# Fitting a nanobody to the loops and aromatic rings of a DUF3253 protein

A site built largely from loops poses a mixed chemical problem. Its exposed backbone and polar side chains are comfortable in water, so a binder that covers them must replace the hydrogen bonds they lose. Its aromatic and aliphatic side chains need a close, nonpolar fit. Our target, a DUF3253 domain-containing protein from Burkholderiales, presents both kinds of surface side by side.

Target sequence: MRADDRREIEAIATAILGHLQTYPLAADSAAGVAQWWLGPPHDGASLHQVEQALEVLVARGVLRRLRLSDGGILYSQVLPTQQ

Starting nanobody: QVQLQESGGGLVQAGGSLRLSCAASGSIVRTYPMGWYRQAPGKEREFVAAIFPSGRTNYADSVKGRFTISRDNAKNTVYLQMNSLKPEDTAVYYCAVNDFNVAGGLYWGQGTQVTVSS

Predicted starting complex, target first:
């Protein structure tokens, strides 16, 4: 991943976390995150960039993937106070 | 369940305009982000536009500058003004509401047909 690309992905990841700070129980697919969680200046982020940002947050243990029975994937916050 | 009823679809020539309406149950329009999706035959349903309780909007790249989403909180109604219509805009248009407090909280109505002839 090029340095400029990583910087953009980190900015999108930060925006995703901002949405979850307001709505801690929100969960959606990568497409839903791209369409509904991001405002300016990230409201033009591509689905691929959003997927990369979500996967960065999963690798850090901040988000988890929830695999649905139809094969779809939702991303949700790992909440430390919930067991 | 949320109830959403779309109207305003029809047949229009390319370059023309249509205004879609979505009547929502309760005080949903003031409370939840709302938007529009569309689905052409044989294609996946795709995002068109959203409007948030704050008044912020988001648009798919394919409709930016041509479509405008708006709302009337007193009438509990969301609108999609579609200008400069193209044949590729032909689809069933669905009103949608998204509840961020529930995983998978996206709901939509039965849809209204928009057909753009060349």
């Amino acid at each position: 991943m090029r340095a400029d690309d990583r910087r953009e992905i980190e900015a999108i990841a930060t925006a995703i976390l901002g949405h979850l700070q307001t709505y801690p129980l929100a969960a959606d697919s990568a497409a839903g995150v791209a369409q509904w969680w991001l405002g300016p200046p990230h409201d033009g982020a591509s689905l691929h960039q959003v997927e990369q940002a979500l996967e960065v947050l999963v690798a850090r243990g901040v988000l988890r993937r929830l695999r649905l029975s139809d094969g779809g994937i939702l991303y949700s916050q790992v909440l430390p106070t919930q067991q | 369940q949320v109830q959403l009823q779309e109207s305003g679809g029809g047949l229009v020539q390319a370059g023309g305009s249509l205004r879609l309406s979505c009547a929502a149950s309760g005080s949903i329009v003031r409370t939840y982000p709302m938007g529009w999706y569309r689905q052409a035959p044989g294609k996946e349903r795709e995002f068109v536009a959203a409007i948030f309780p704050s008044g912020r909007t988001n648009y798919a790249d394919s409709v930016k500058g041509r479509f405008t989403i708006s709302r009337d909180n007193a009438k509990n109604t969301v609108y999609l003004q579609m200008n400069s219509l193209k044949p590729e805009d032909t689809a069933v248009y669905y009103c949608a509401v998204n509840d961020f407090n529930v995983a998978g909280g996206l709901y939509w109505g039965q849809g209204t047909q928009v057909t753009v002839s060349s």

Residues are numbered sequentially along each chain, not by an antibody scheme. The structures here are modeled, so read every effect on binding as a prediction. Each mutant is built on the best design so far, called the working design, and compared with it. The starting nanobody has no reliably modeled position on the target.

## The binding loops and the target's backbone

The first mutant puts phenylalanine in place of Val29, serine in place of Pro53 and isoleucine in place of Gly104. It outperforms the start in silico. Ile104, in CDR3, forms a backbone-to-backbone hydrogen bond with target Ala27 and rests against target Leu74, while Phe29 and Ser53 make no lasting contact. Isoleucine may stiffen the loop and add nonpolar surface, but its contribution is not isolated. All three edits carry forward.

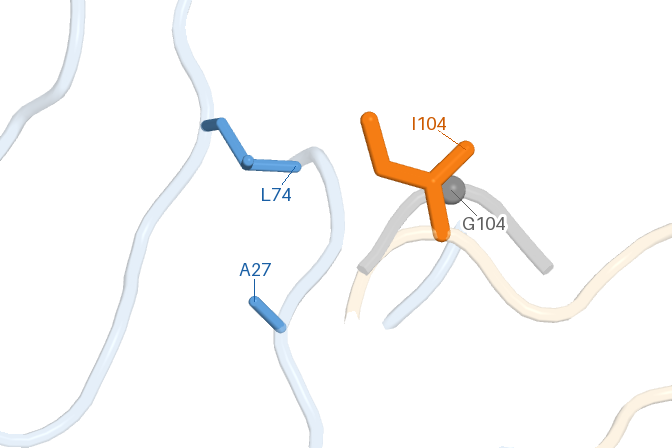
Isoleucine in place of Gly104 beside target Ala27 and Leu74, with the old residue gray, the new one orange and the target's residues blue. Only one of the repeated predictions is pictured each time, with dashes for its possible hydrogen bonds; the text goes by what most predictions agree on, which may be fewer bonds.

Next come serine in place of Gly35, threonine in place of Asn58 and isoleucine in place of Asn98. The predicted effect is strongly negative. In the working design, Gly35 grazes target Trp36, Asn98 lies against that ring, and Asn58 hydrogen-bonds to the backbone of target Gln35. The mutant cannot be placed with confidence, perhaps because the ring is crowded or the shorter threonine cannot reach its partner.

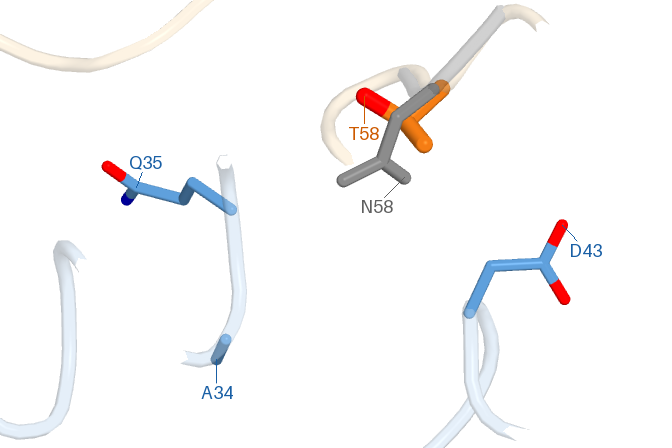
Threonine in place of Asn58, overlaid on the earlier pose near target Ala34, Gln35 and Asp43.

## The edge at target Leu25 and Ala27

Arginine in place of Pro33, with tyrosine in place of Ala103, is computed to be highly unfavorable. Pro33 sits against target Trp36, and Ala103 brushes target Leu25 and Ala27. With both replaced, no dependable binding mode emerges. Either a charge beside the ring or bulk at the edge could be responsible.

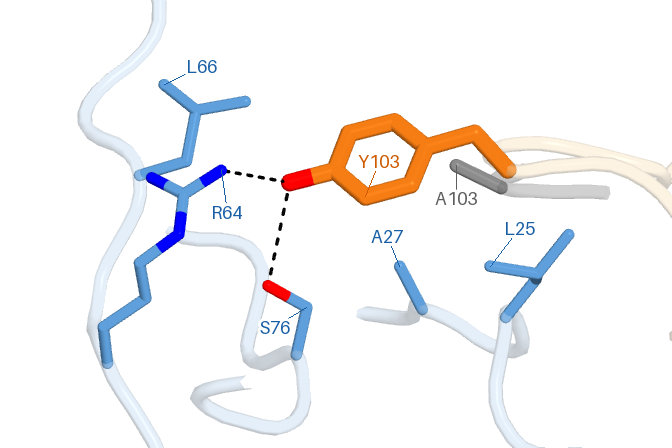
Tyrosine in place of Ala103, with target Leu25, Ala27, Arg64, Leu66 and Ser76.

Methionine in place of Ala103, on its own, underperforms in silico. Alanine's light contact with target Leu25 and Ala27 gives way to an uncertain placement of the nanobody. A long, flexible side chain seems ill suited here, even a nonpolar one.

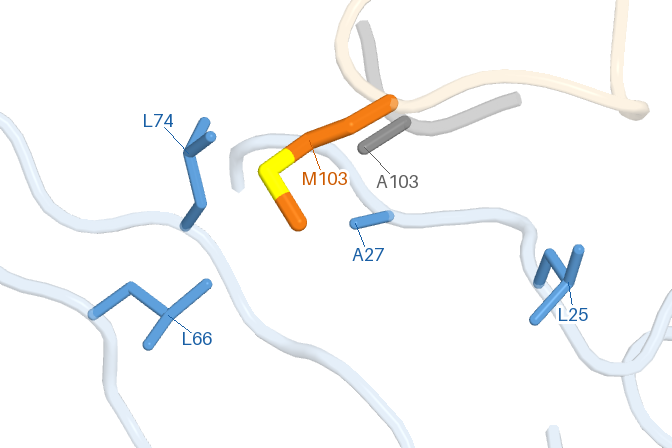
Methionine in place of Ala103, with target Leu25, Ala27, Leu66 and Leu74.

With proline in place of Ala103, the predicted effect is positive. Proline skims target Leu25 and Ala27 just as alanine does, so the contacts do not explain the gain. Its compact ring restricts the backbone and may hold neighboring Ile104 ready for its hydrogen bond. Pro103 joins the working design.

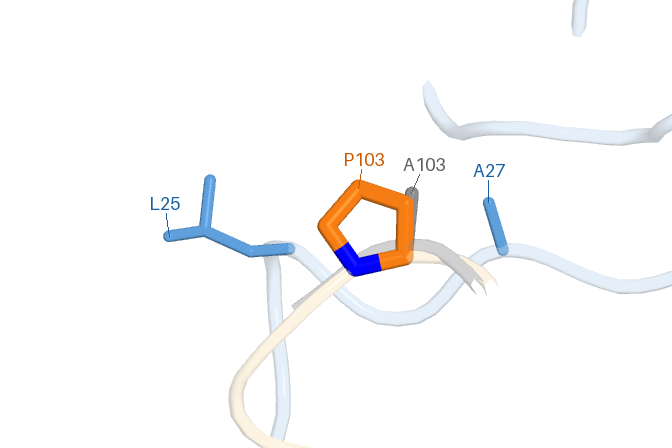
Proline in place of Ala103, beside target Leu25 and Ala27.

## CDR2 and the target loop around Pro40

A mutant with phenylalanine in place of Arg56 and tryptophan in place of Asn101 is far inferior by the score. Arg56 lies along target Gly39 and Pro40, while Asn101 just reaches target Tyr23 and Leu25. The aromatic pair leaves the complex poorly defined, and either edit could be the cause.

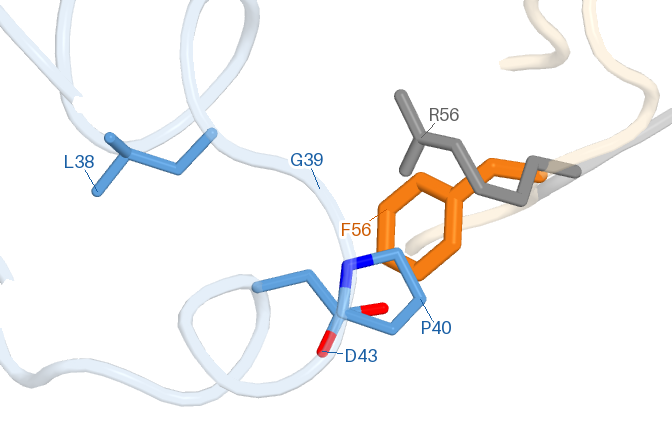
Phenylalanine in place of Arg56, overlaid on the earlier pose near target Leu38, Gly39, Pro40 and Asp43.

Tyrosine in place of Arg56, alone, underperforms badly in silico. Aromatic rings often stack well on proline, yet trading away arginine's contact with target Gly39 and Pro40 leaves no convincing fit. A rigid ring may be unable to follow this loop's contour.

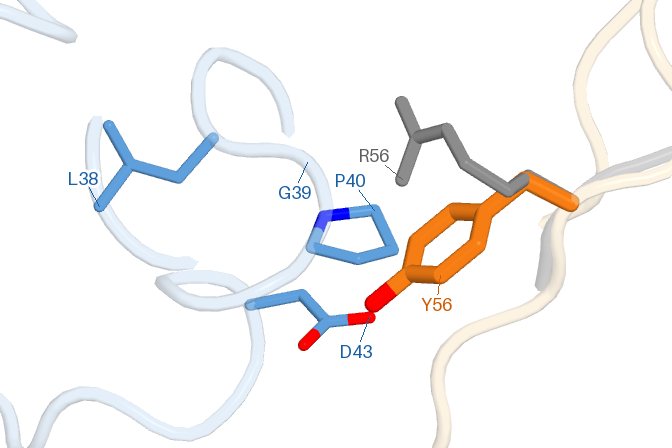
Tyrosine in place of Arg56, overlaid on the earlier pose near target Gly39 and Pro40.

Serine in place of Thr57 is computed to be unfavorable. Both residues only graze target Asp43, so the contacts offer no explanation. Threonine's branched side chain may help maintain the nanobody's local shape.

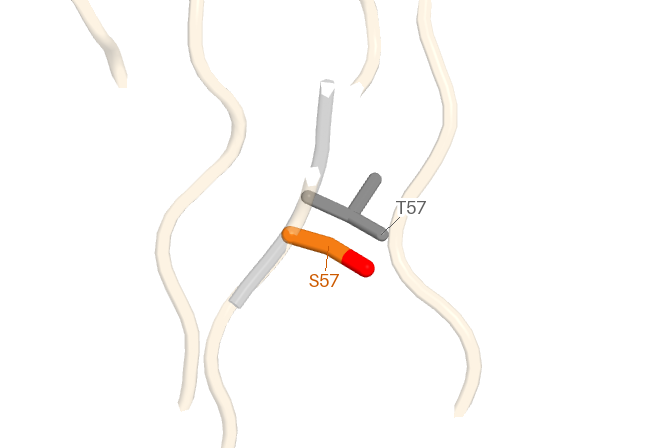
Serine in place of Thr57, with no target residue close enough to draw.

## The aromatic patch and its borders

Another mutant combines serine in place of Thr57, serine in place of Asn58 and serine in place of Phe100. The predicted effect is sharply negative. Phe100 nestles among target His19, Tyr23, Trp36 and Trp37, Asn58 bonds to the backbone of target Gln35, and Thr57 brushes target Asp43. The mutant has no settled placement. Losing the ring's broad contact is a plausible cause, though the other edits may contribute.

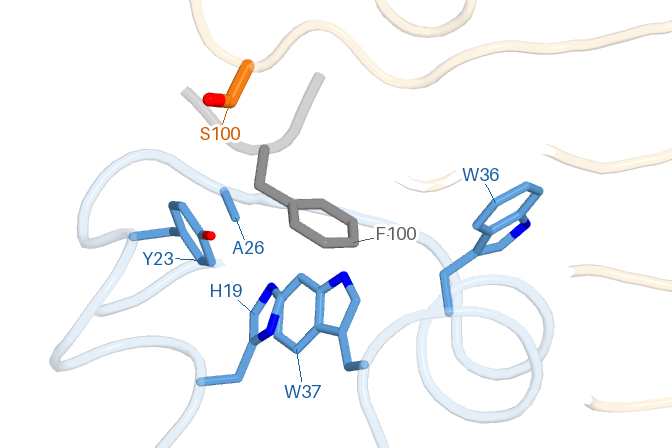
Serine in place of Phe100, overlaid on the earlier pose among target His19, Tyr23, Ala26, Trp36 and Trp37.

Tryptophan in place of Phe52, serine in place of Asn98 and phenylalanine in place of Leu106 are together much inferior by the score. All the original residues press against target Trp36, and the mutant cannot be positioned reliably. Enlarging two walls of this pocket while shrinking another probably spoils its shape.

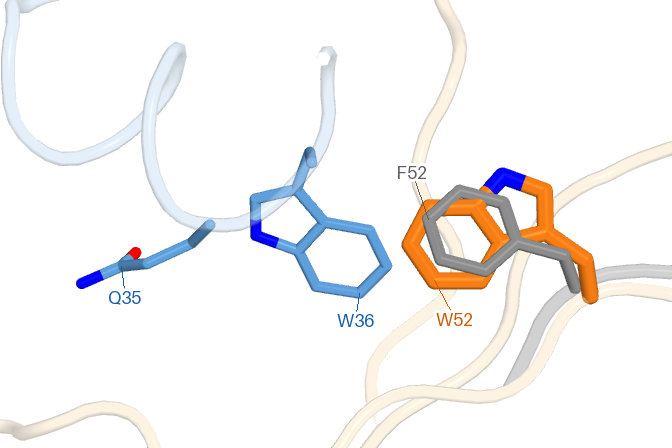
Tryptophan in place of Phe52, overlaid on the earlier pose beside target Gln35 and Trp36.

Methionine in place of Arg56 is computed to be very unfavorable. Methionine is flexible, like the arginine that lies on target Gly39 and Pro40, but it yields no trustworthy complex. This suggests that arginine's reach or charged tip matters too.

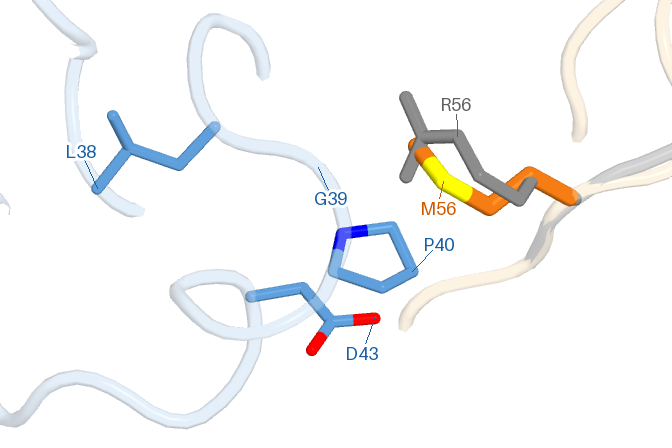
Methionine in place of Arg56, overlaid on the earlier pose near target Gly39 and Pro40.

With tyrosine in place of Phe100 and phenylalanine in place of Ile104, the design underperforms by a wide margin in silico. The originals meet the target's aromatic cluster and its Ala27 and Leu74, respectively, whereas the mutant's position is uncertain. The added hydroxyl may lack a partner, or the new ring at 104 may fit poorly.

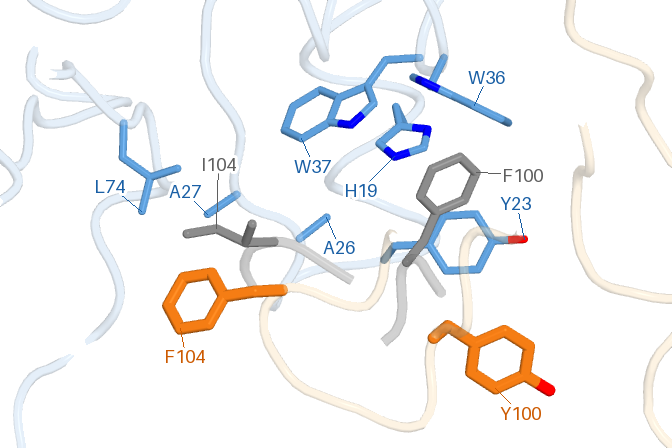
Tyrosine in place of Phe100 and phenylalanine in place of Ile104, overlaid on the earlier pose with target His19, Tyr23, Ala27, Trp36, Trp37 and Leu74.

Valine in place of Phe29, valine in place of Asn98 and phenylalanine in place of Ile104 have a large negative predicted effect. Locally, little changes: position 29 still lacks a steady contact, Val98 meets target Trp36, and Phe104 keeps the backbone bond to target Ala27 and the contact with target Leu74. However, the nanobody shifts, and its Asn58 loses the hydrogen bond to target Gln35. Edits can preserve their own contacts while disturbing one elsewhere.

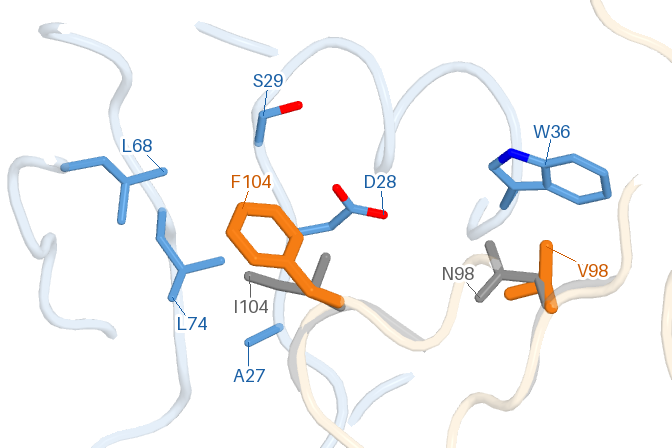
Phenylalanine in place of Ile104 and valine in place of Asn98, with target Ala27, Asp28, Trp36 and Leu74.

Lysine in place of Arg56, paired with proline in place of Leu106, is far inferior by the score. Arg56 rests on target Gly39 and Pro40, and Leu106 on target Trp36. Without them, no clear binding mode appears. Lysine keeps the positive charge, but proline could distort CDR3, so this pair cannot tell us whether charge suffices at 56.

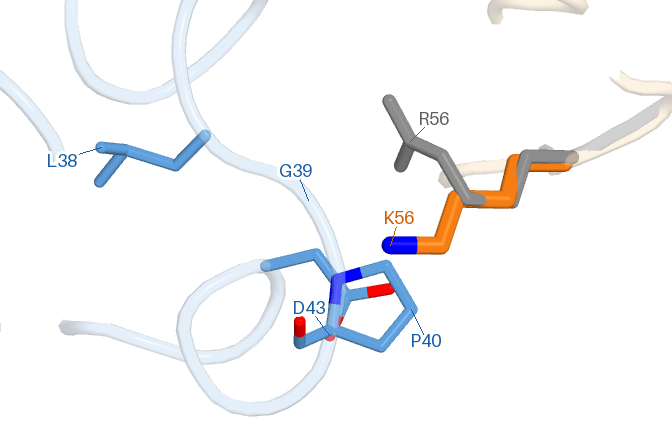
Lysine in place of Arg56, overlaid on the earlier pose near target Leu38, Gly39, Pro40 and Asp43.

## Around target Trp36 and Asp28

Serine in place of Arg30, together with lysine in place of Asn98, is computed to be highly favorable. Position 30 has no stable target contact before or after. Lys98 retains the contact with target Trp36 and adds a salt bridge to target Asp28. Lysine suits such a spot because its hydrocarbon stem can lie on a ring while its amine reaches an acid. That probably explains the gain, although neither edit is tested alone. Both enter the working design.

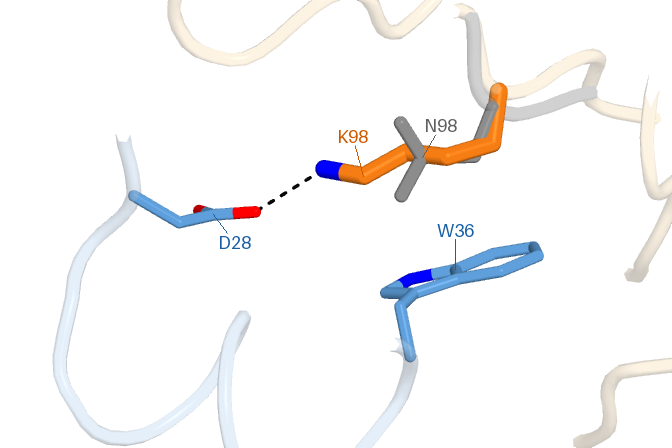
Lysine in place of Asn98, beside target Asp28 and Trp36.

For tyrosine in place of Leu106, the predicted effect is roughly neutral. Tyrosine keeps leucine's contact with target Trp36, and it also touches and hydrogen-bonds to target Asp28. Meanwhile, binder Phe100 loses contact with target Trp37, and binder Pro103 with target Ala27. The gains and losses appear to cancel, and Leu106 stays.

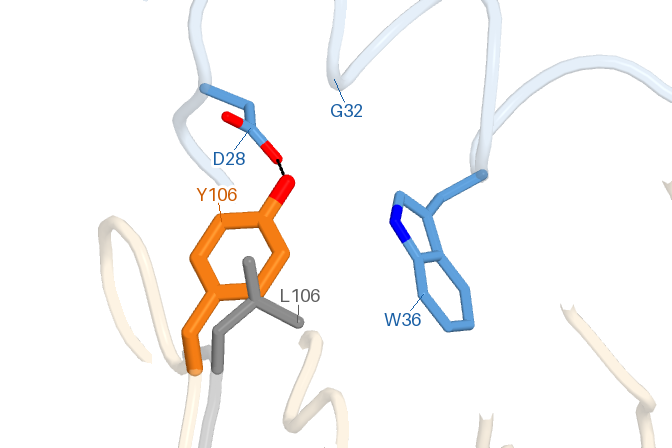
Tyrosine in place of Leu106, with target Asp28, Gly32 and Trp36.

## The whole interface

The best design overall carries Phe29, Ser30, Ser53, Lys98, Pro103 and Ile104. It far outperforms the start in silico, and its interface is modeled with confidence.

Final sequence: QVQLQESGGGLVQAGGSLRLSCAASGSIFSTYPMGWYRQAPGKEREFVAAIFSSGRTNYADSVKGRFTISRDNAKNTVYLQMNSLKPEDTAVYYCAVKDFNVPIGLYWGQGTQVTVSS

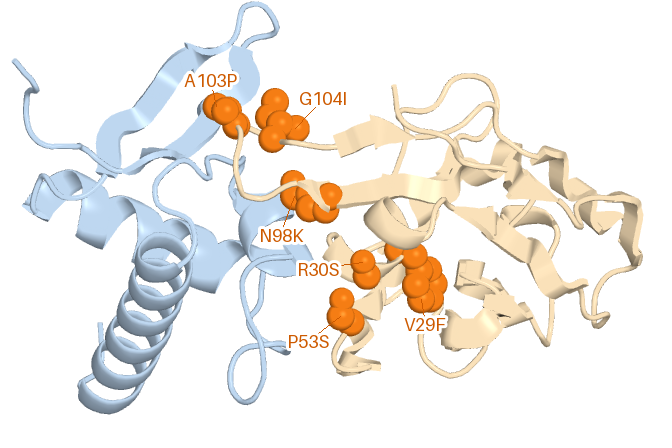
The final complex, with the target pale blue, the nanobody pale orange and the side chains that differ from the start as orange spheres.

The predictions favor a snug, mostly nonpolar pocket around target Trp36. Binder Pro33, Tyr37, Phe47, Ala50, Phe52 and Leu106 line it, with Tyr37 also supplying a hydrogen bond. Phe100 extends the packing across the target's aromatic cluster, and a long, positive side chain at 98 covers the tryptophan while reaching target Asp28.

They also favor partners for the target's backbone. The main chains of binder Phe100 and Ile104 pair with target Ala26 and Ala27, while binder Asn58 and Arg56 bond to target Gln35 and Leu38. Compact proline is preferred at 103, threonine over serine at 57, and an aliphatic side chain at 104 meets target Leu74.

The models argue against bulk at 103 and against tyrosine or methionine at 56. Combined edits that resize the tryptophan pocket, or that replace Asn58 or Phe100, also fare poorly, though no single edit within them can be blamed.